# Designing a minibinder against toxin YoeB

The target is toxin YoeB from the Parcubacteria group.

Target sequence: MPRINKSSTTPRFEKSFRNLSGEIRKSAEKKIVLFESEFLHPSLKTHKLKGPLSNFWAFSITKSYRVLFRFLKSNEVIYYDIDTHDIYKK

Starting binder sequence: MDEELFDALMRILEELFEIIEFLEENAGDSPSGRSLIRYLRRVYRKVYKAAYAAFQKITEEEEEEEEEEQ

Folding the sequences together gives this model.
Amino acid sequence: MPRINKSSTTPRFEKSFRNLSGEIRKSAEKKIVLFESEFLHPSLKTHKLKGPLSNFWAFSITKSYRVLFRFLKSNEVIYYDIDTHDIYKK
Amino acid sequence: MDEELFDALMRILEELFEIIEFLEENAGDSPSGRSLIRYLRRVYRKVYKAAYAAFQKITEEEEEEEEEEQ
């Protein structure tokens, strides 16, 4: 099973996470646990971004919320942001 | 490209996951339903392995690019 063994966050992620509603925050916590245990699980829709953000990846929290992140190694990530599908507009 | 292949394989995994769940809920009691579920799980595992292989090539390429920039 491909797993994430180490994760870190950015200040942008921390601020965005604090600003989530309680319901979305609970969903985010659940999906991050799933992501770190099996990041290719189909429900996450993990994918690499295109264009200006091509060094970044994303996975879904809800139908509308996504986590923007980067692989530092195949089993280590850094979470950059969490927001709606407009996350790519920054 | 490996990125396009990875994305396509992940979409296929999502479809298979949903079909298998549907069958488990609706046809898991019949011999034909169980046989189909077993078959689709084998297909799922094959697609999963291919998706993971594409993922590894993508991350291997990213590591090589970062080393060249240093």

All structures and binding effects here are computed rather than measured, and may be mistaken.

## 1. What does E3Q/D7E/L13Q do to the starting binder?

Predicted affinity falls. In the binder's first helix, E3 forms a salt bridge with target K48, D7 grazes target H47, K48 and K50, and L13 grazes target P42. Removing the charge of E3 may be costly, but the variant cannot be placed reliably and any of the edits could be responsible. The starting binder remains the parent sequence.

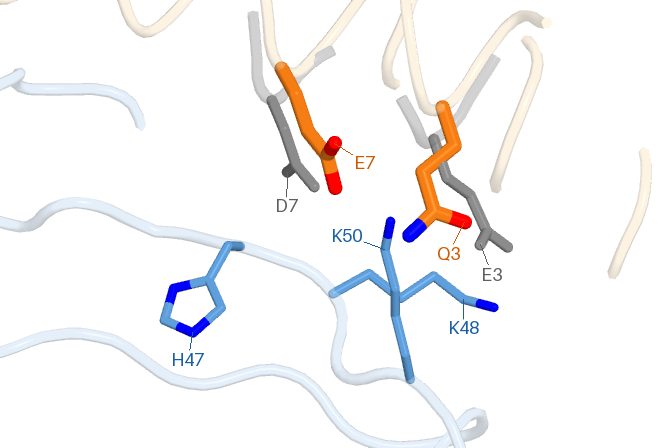
E3Q/D7E near target H47, K48 and K50, with old side chains gray, new ones orange and target residues blue. Dashes in these pictures mark polar contacts in a single prediction; only those that persist from model to model count as bonds in the text.

## 2. How does E3R fare?

It comes out behind in the prediction and is dropped. Arginine puts a positive charge where glutamate paired with target K48. Repulsion from this lysine-bearing loop is a reasonable inference, although there is no dependable bound structure to confirm it.

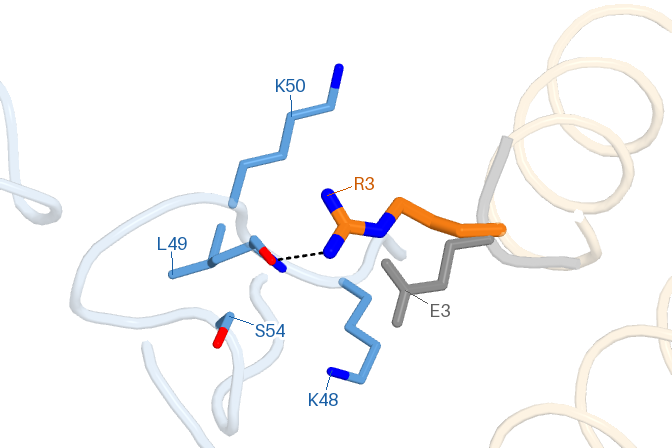
E3R beside target K48, L49, K50 and S54.

## 3. What follows from Y44E/Y52K/E62A?

Predicted affinity falls sharply, so the parent sequence stays. In the binder's second helix, Y44 rests on target P42, Y52 covers target P2 and L40, and E62 pairs with target K48. Charged replacements probably suit the prolines and leucine poorly, and alanine cannot form a salt bridge. The variant's placement is uncertain, and these costs cannot be separated.

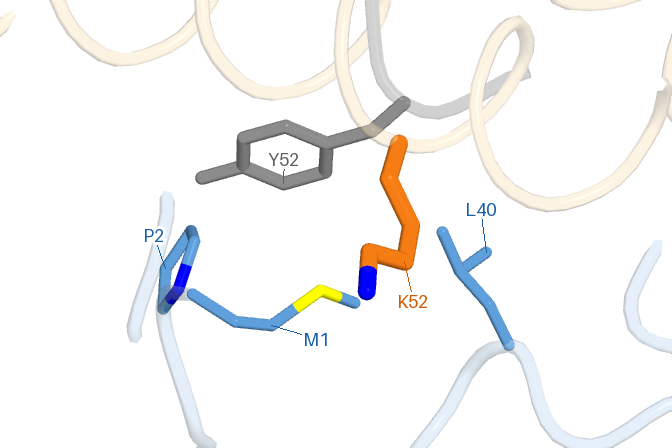
Y52K near target M1, P2 and L40.

## 4. What is the effect of F55E?

It is predicted to impair binding greatly and is discarded. Binder F55, in the second helix, nestles against target F39, W57, F71 and S74. No trustworthy bound structure emerges with glutamate, presumably because burying a charge in this largely aromatic patch is expensive.

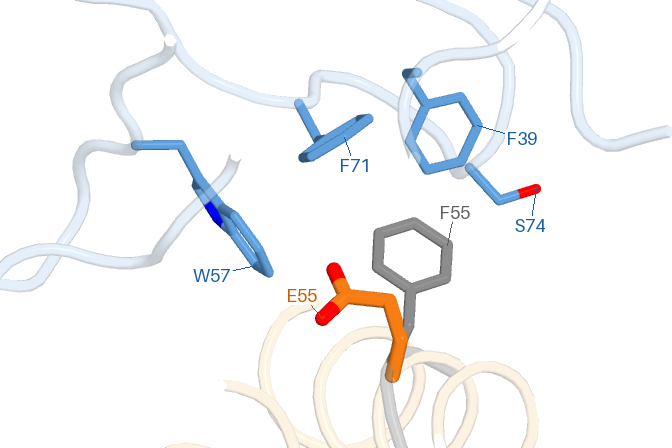
F55E, overlaid on the parent sequence's pose, with target F39, W57, F71 and S74.

## 5. Where does R11E/F17Y/E18A leave the design?

Predicted affinity is about the same, and the edits are not kept. Binder positions 11 and 18, in the first helix, make no lasting target contact before or after. Y17 lies against target H41 and P42 just as F17 does, suggesting that this site accepts either aromatic ring. Binder Y48 also picks up target M1, without a net benefit.

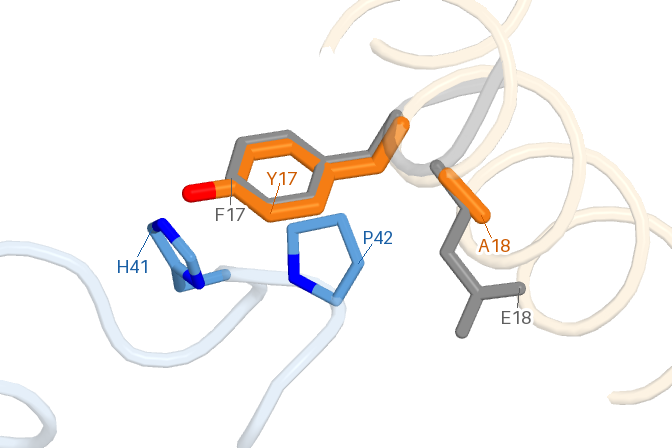
F17Y/E18A with target H41 and P42.

## 6. What happens with E62D?

It comes out about level in the prediction, so the parent sequence stands. The shorter aspartate keeps the salt bridge to target K48 but gives up the packing against it. That packing apparently contributes little.

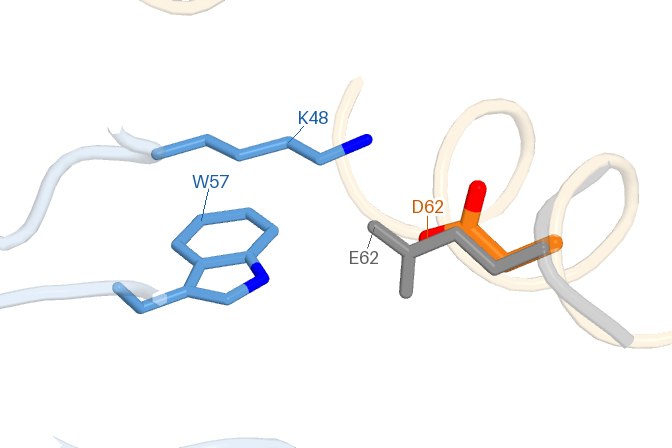
E62D beside target K48 and W57.

## 7. How does E14H/Y44F/Y52L compare?

It comes out behind in the prediction and is set aside. Histidine replaces a first-helix glutamate that forms a salt bridge with target K45. Y44F removes a hydroxyl from the ring on target P42, and Y52L removes the ring over target P2 and L40. Each loss could matter, but the variant has no reliable placement and no edit is tested alone.

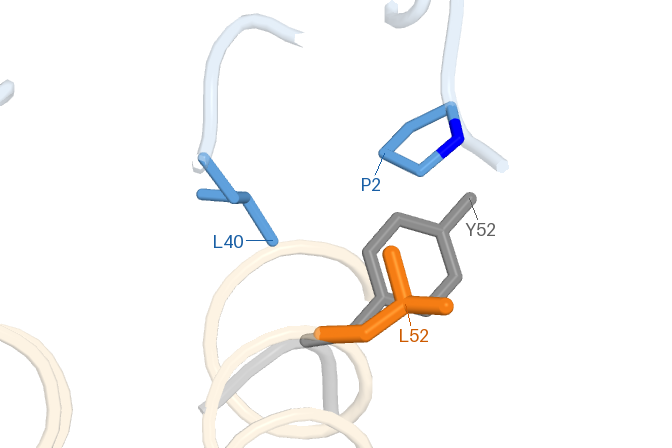
Y52L near target P2 and L40.

## 8. What does F6I do?

Predicted affinity falls, and F6 stays. This first-helix phenylalanine touches both L40 and W57 of the target. Isoleucine is also hydrophobic, but it is shorter and branched, so reach or a flat ring probably matters here. Its own contacts are too uncertain to describe.

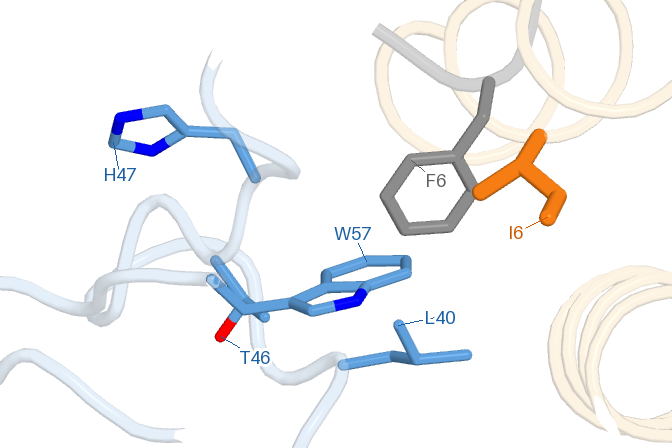
F6I with target L40, T46, H47 and W57.

## 9. What comes of Y44I?

The edit is predicted to impair binding and is dropped. Binder Y44 lies against target P42, and aromatic faces generally pair well with proline rings. Isoleucine lacks such a face, which may explain the result, though the modelled complex is unreliable.

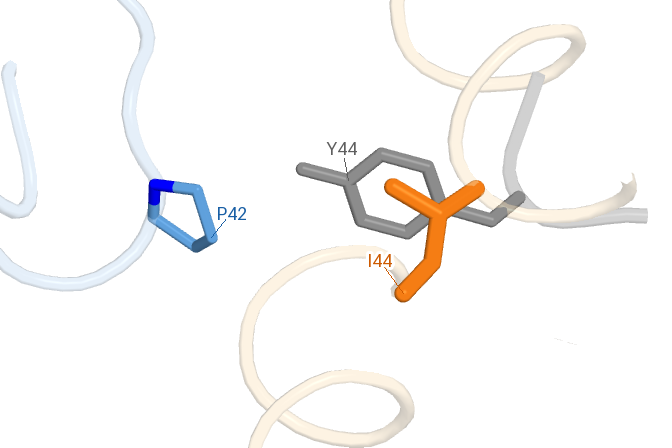
Y44I beside target P42.

## 10. How does the design respond to L5H/E62Q/E63L?

Predicted affinity rises, and this variant becomes the parent sequence. Binder Q62 trades the salt bridge with target K48 for hydrogen bonds to target W57 and the backbone of target N55. Its amide can both donate and accept, which may suit that spot. Next door, L63 leans on target K73, which E63 only brushes, and binder T59 gains packing against target F71.

Binder position 5 has no steady target contact either way. The second-helix edits therefore seem the likelier contributors, but neither can be credited alone.

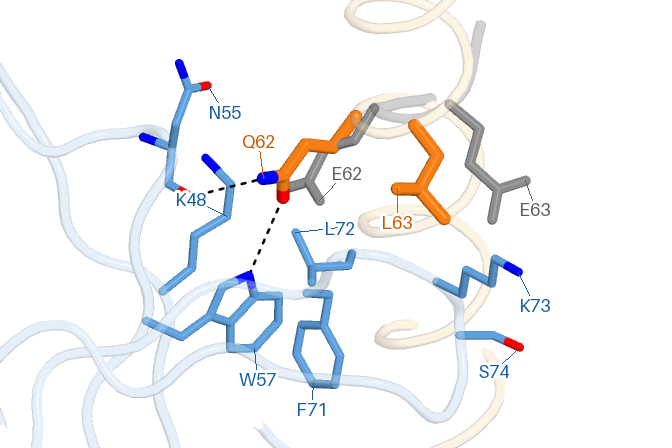
E62Q/E63L with target K48, N55, W57, F71, L72, K73 and S74.

## 11. What is the result of F55L?

Predicted affinity is essentially unchanged, and F55 is retained. Leucine keeps the contacts with target F39, W57 and F71, so this patch seems to accept a bulky hydrophobic side chain without a ring. Gains and losses elsewhere may offset one another: for example, binder Y44 replaces Y48 as the hydrogen-bond partner of target E38.

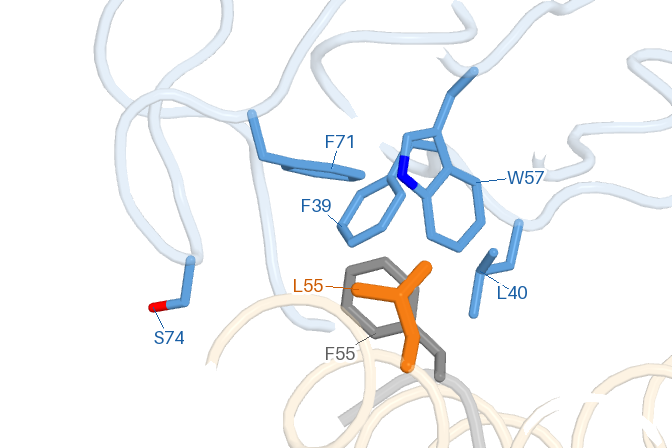
F55L among target F39, L40, W57, F71 and S74.

## 12. How does Y44L turn out?

It comes out behind in the prediction, so Y44 stays. Leucine fails to hold the tyrosine's contact with target P42. Binder E14 also loses its packing against that proline, and binder Y48 its packing against target E38. Together with Y44I, this suggests that hydrophobicity alone is insufficient here.

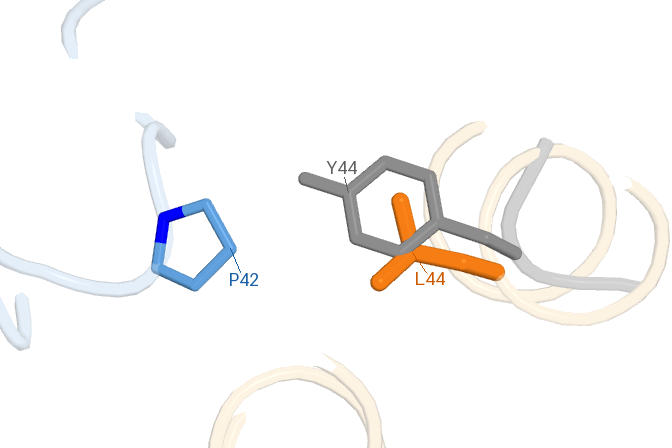
Y44L beside target P42.

## 13. What happens with T59L?

It is predicted to improve binding and joins the parent sequence. Threonine, in the binder's second helix, contacts target F71. Leucine keeps that contact and extends to target S74, while binder Q62 gains packing against target N55. A larger nonpolar side chain plausibly covers the edge of the aromatic patch more fully.

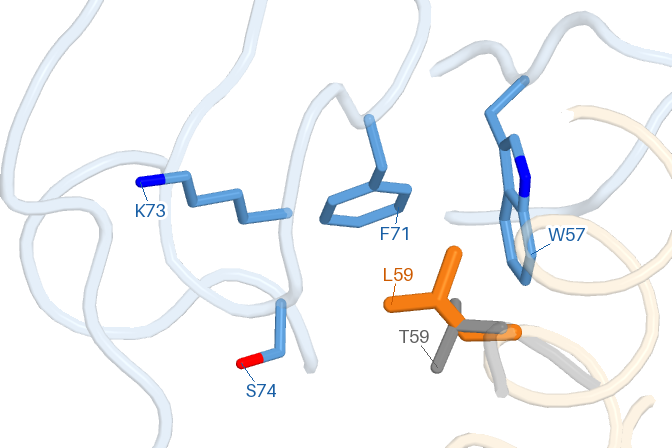
T59L with target W57, F71, K73 and S74.

## 14. What is the effect of M10K?

It comes out ahead in the prediction and is carried forward. In the first helix, methionine rests on target L40, whereas lysine hydrogen-bonds to the backbone of target T46. Its long chain and terminal amine probably suit an exposed loop carbonyl.

Binder E14 swaps packing against target K45 for a salt bridge, and binder Y44 gains contact with target M1 and a hydrogen bond to target E38. Binder E3 loses its pairing with target K48, so that bridge appears dispensable in this setting.

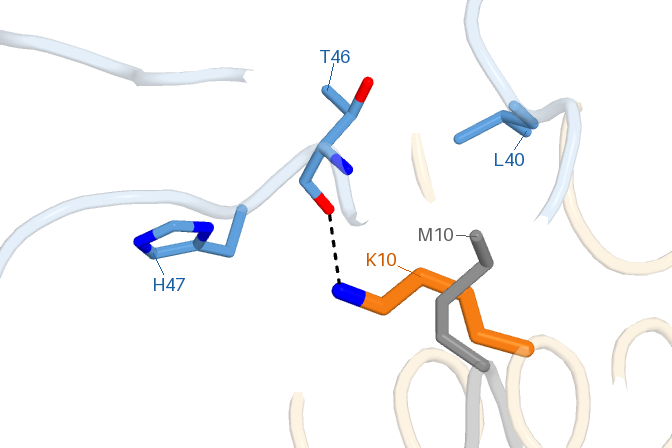
M10K near target L40, T46 and H47.

## 15. What does I58T do?

Predicted affinity falls, and I58 stays. This second-helix isoleucine sits against target K48 and W57, while the smaller, more polar threonine holds neither. Binder Q62 also loses its contact with target K48 and its hydrogen bond to target N55, and binder E14 loses its salt bridge. Although binder K10 gains contact with target L40, the isoleucine's bulk seems to support the surrounding interface.

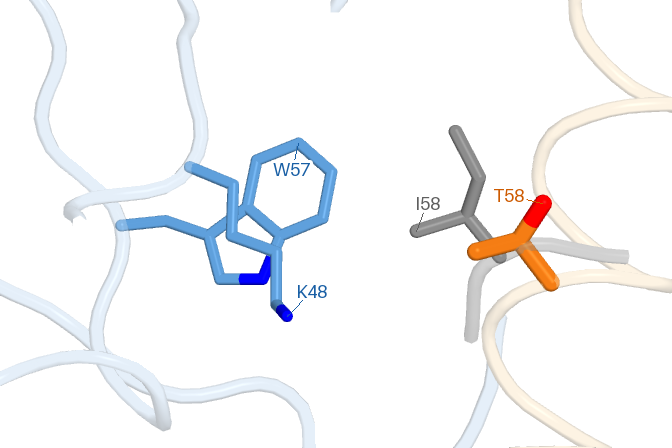
I58T beside target K48 and W57.

## 16. How does R45M/F55V/L63M fare?

These second-helix edits are predicted to impair binding and are not kept. M45 settles against target M1, which arginine only skims. V55 keeps target F39, W57 and F71 but loses S74, and M63 gives up leucine's faint contacts with target F71, L72 and K73.

Binder E3 regains target K48, but binder E14 loses its packing against target P42 and its salt bridge, and binder Y44 loses target M1. Valine may underfill the patch, though the trial cannot single out a cause.

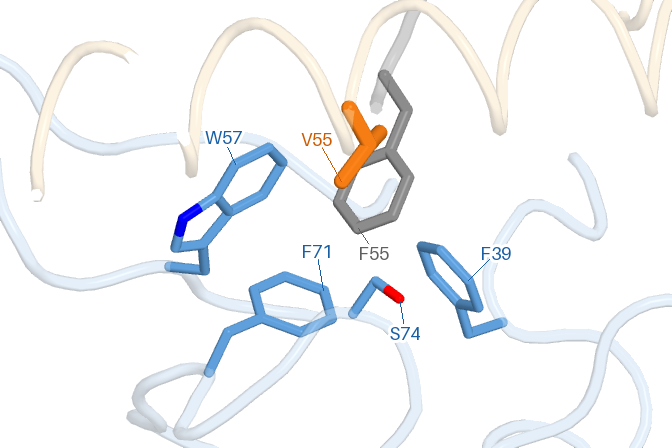
F55V among target F39, W57, F71 and S74.

## What does this target want from a binder?

The best design carries L5H/M10K/T59L/E62Q/E63L and comes out far ahead of the start in the prediction, with a confidently modelled interface.

Final sequence: MDEEHFDALKRILEELFEIIEFLEENAGDSPSGRSLIRYLRRVYRKVYKAAYAAFQKILEEQLEEEEEEQ

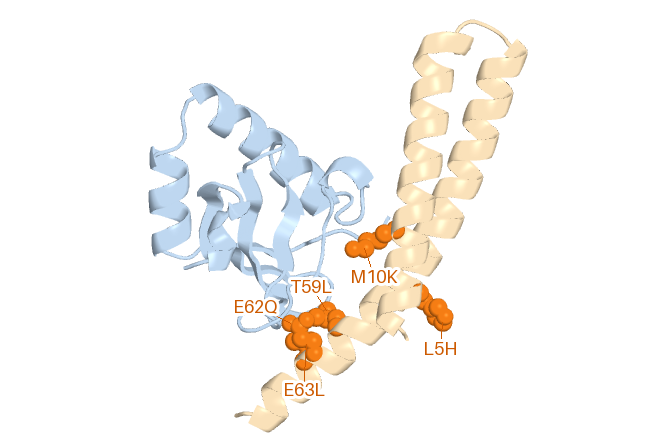
The final complex, with the target pale blue, the binder pale orange and side chains that differ from the start as orange spheres.

The predictions favor bulky nonpolar side chains at binder positions 55, 58 and 59, over the patch formed by target F39, W57 and F71. Phenylalanine or leucine serves at 55, isoleucine at 58 and leucine at 59. They also favor aromatic rings at binder positions 6 and 44, against target L40 and P42 respectively. Binder F17, Y48 and Y52 extend this aromatic surface, though none is tested alone.

Around this core, the predictions favor binder K10 reaching the backbone of target T46 and, less certainly, binder Q62 bonding to target N55 and W57. Binder E14 and E66 supply modelled salt bridges to target K45 and R70.

The predictions argue against an acid at binder position 55, arginine at 3, branched aliphatic replacements at 6 or 44, and a small polar side chain at 58.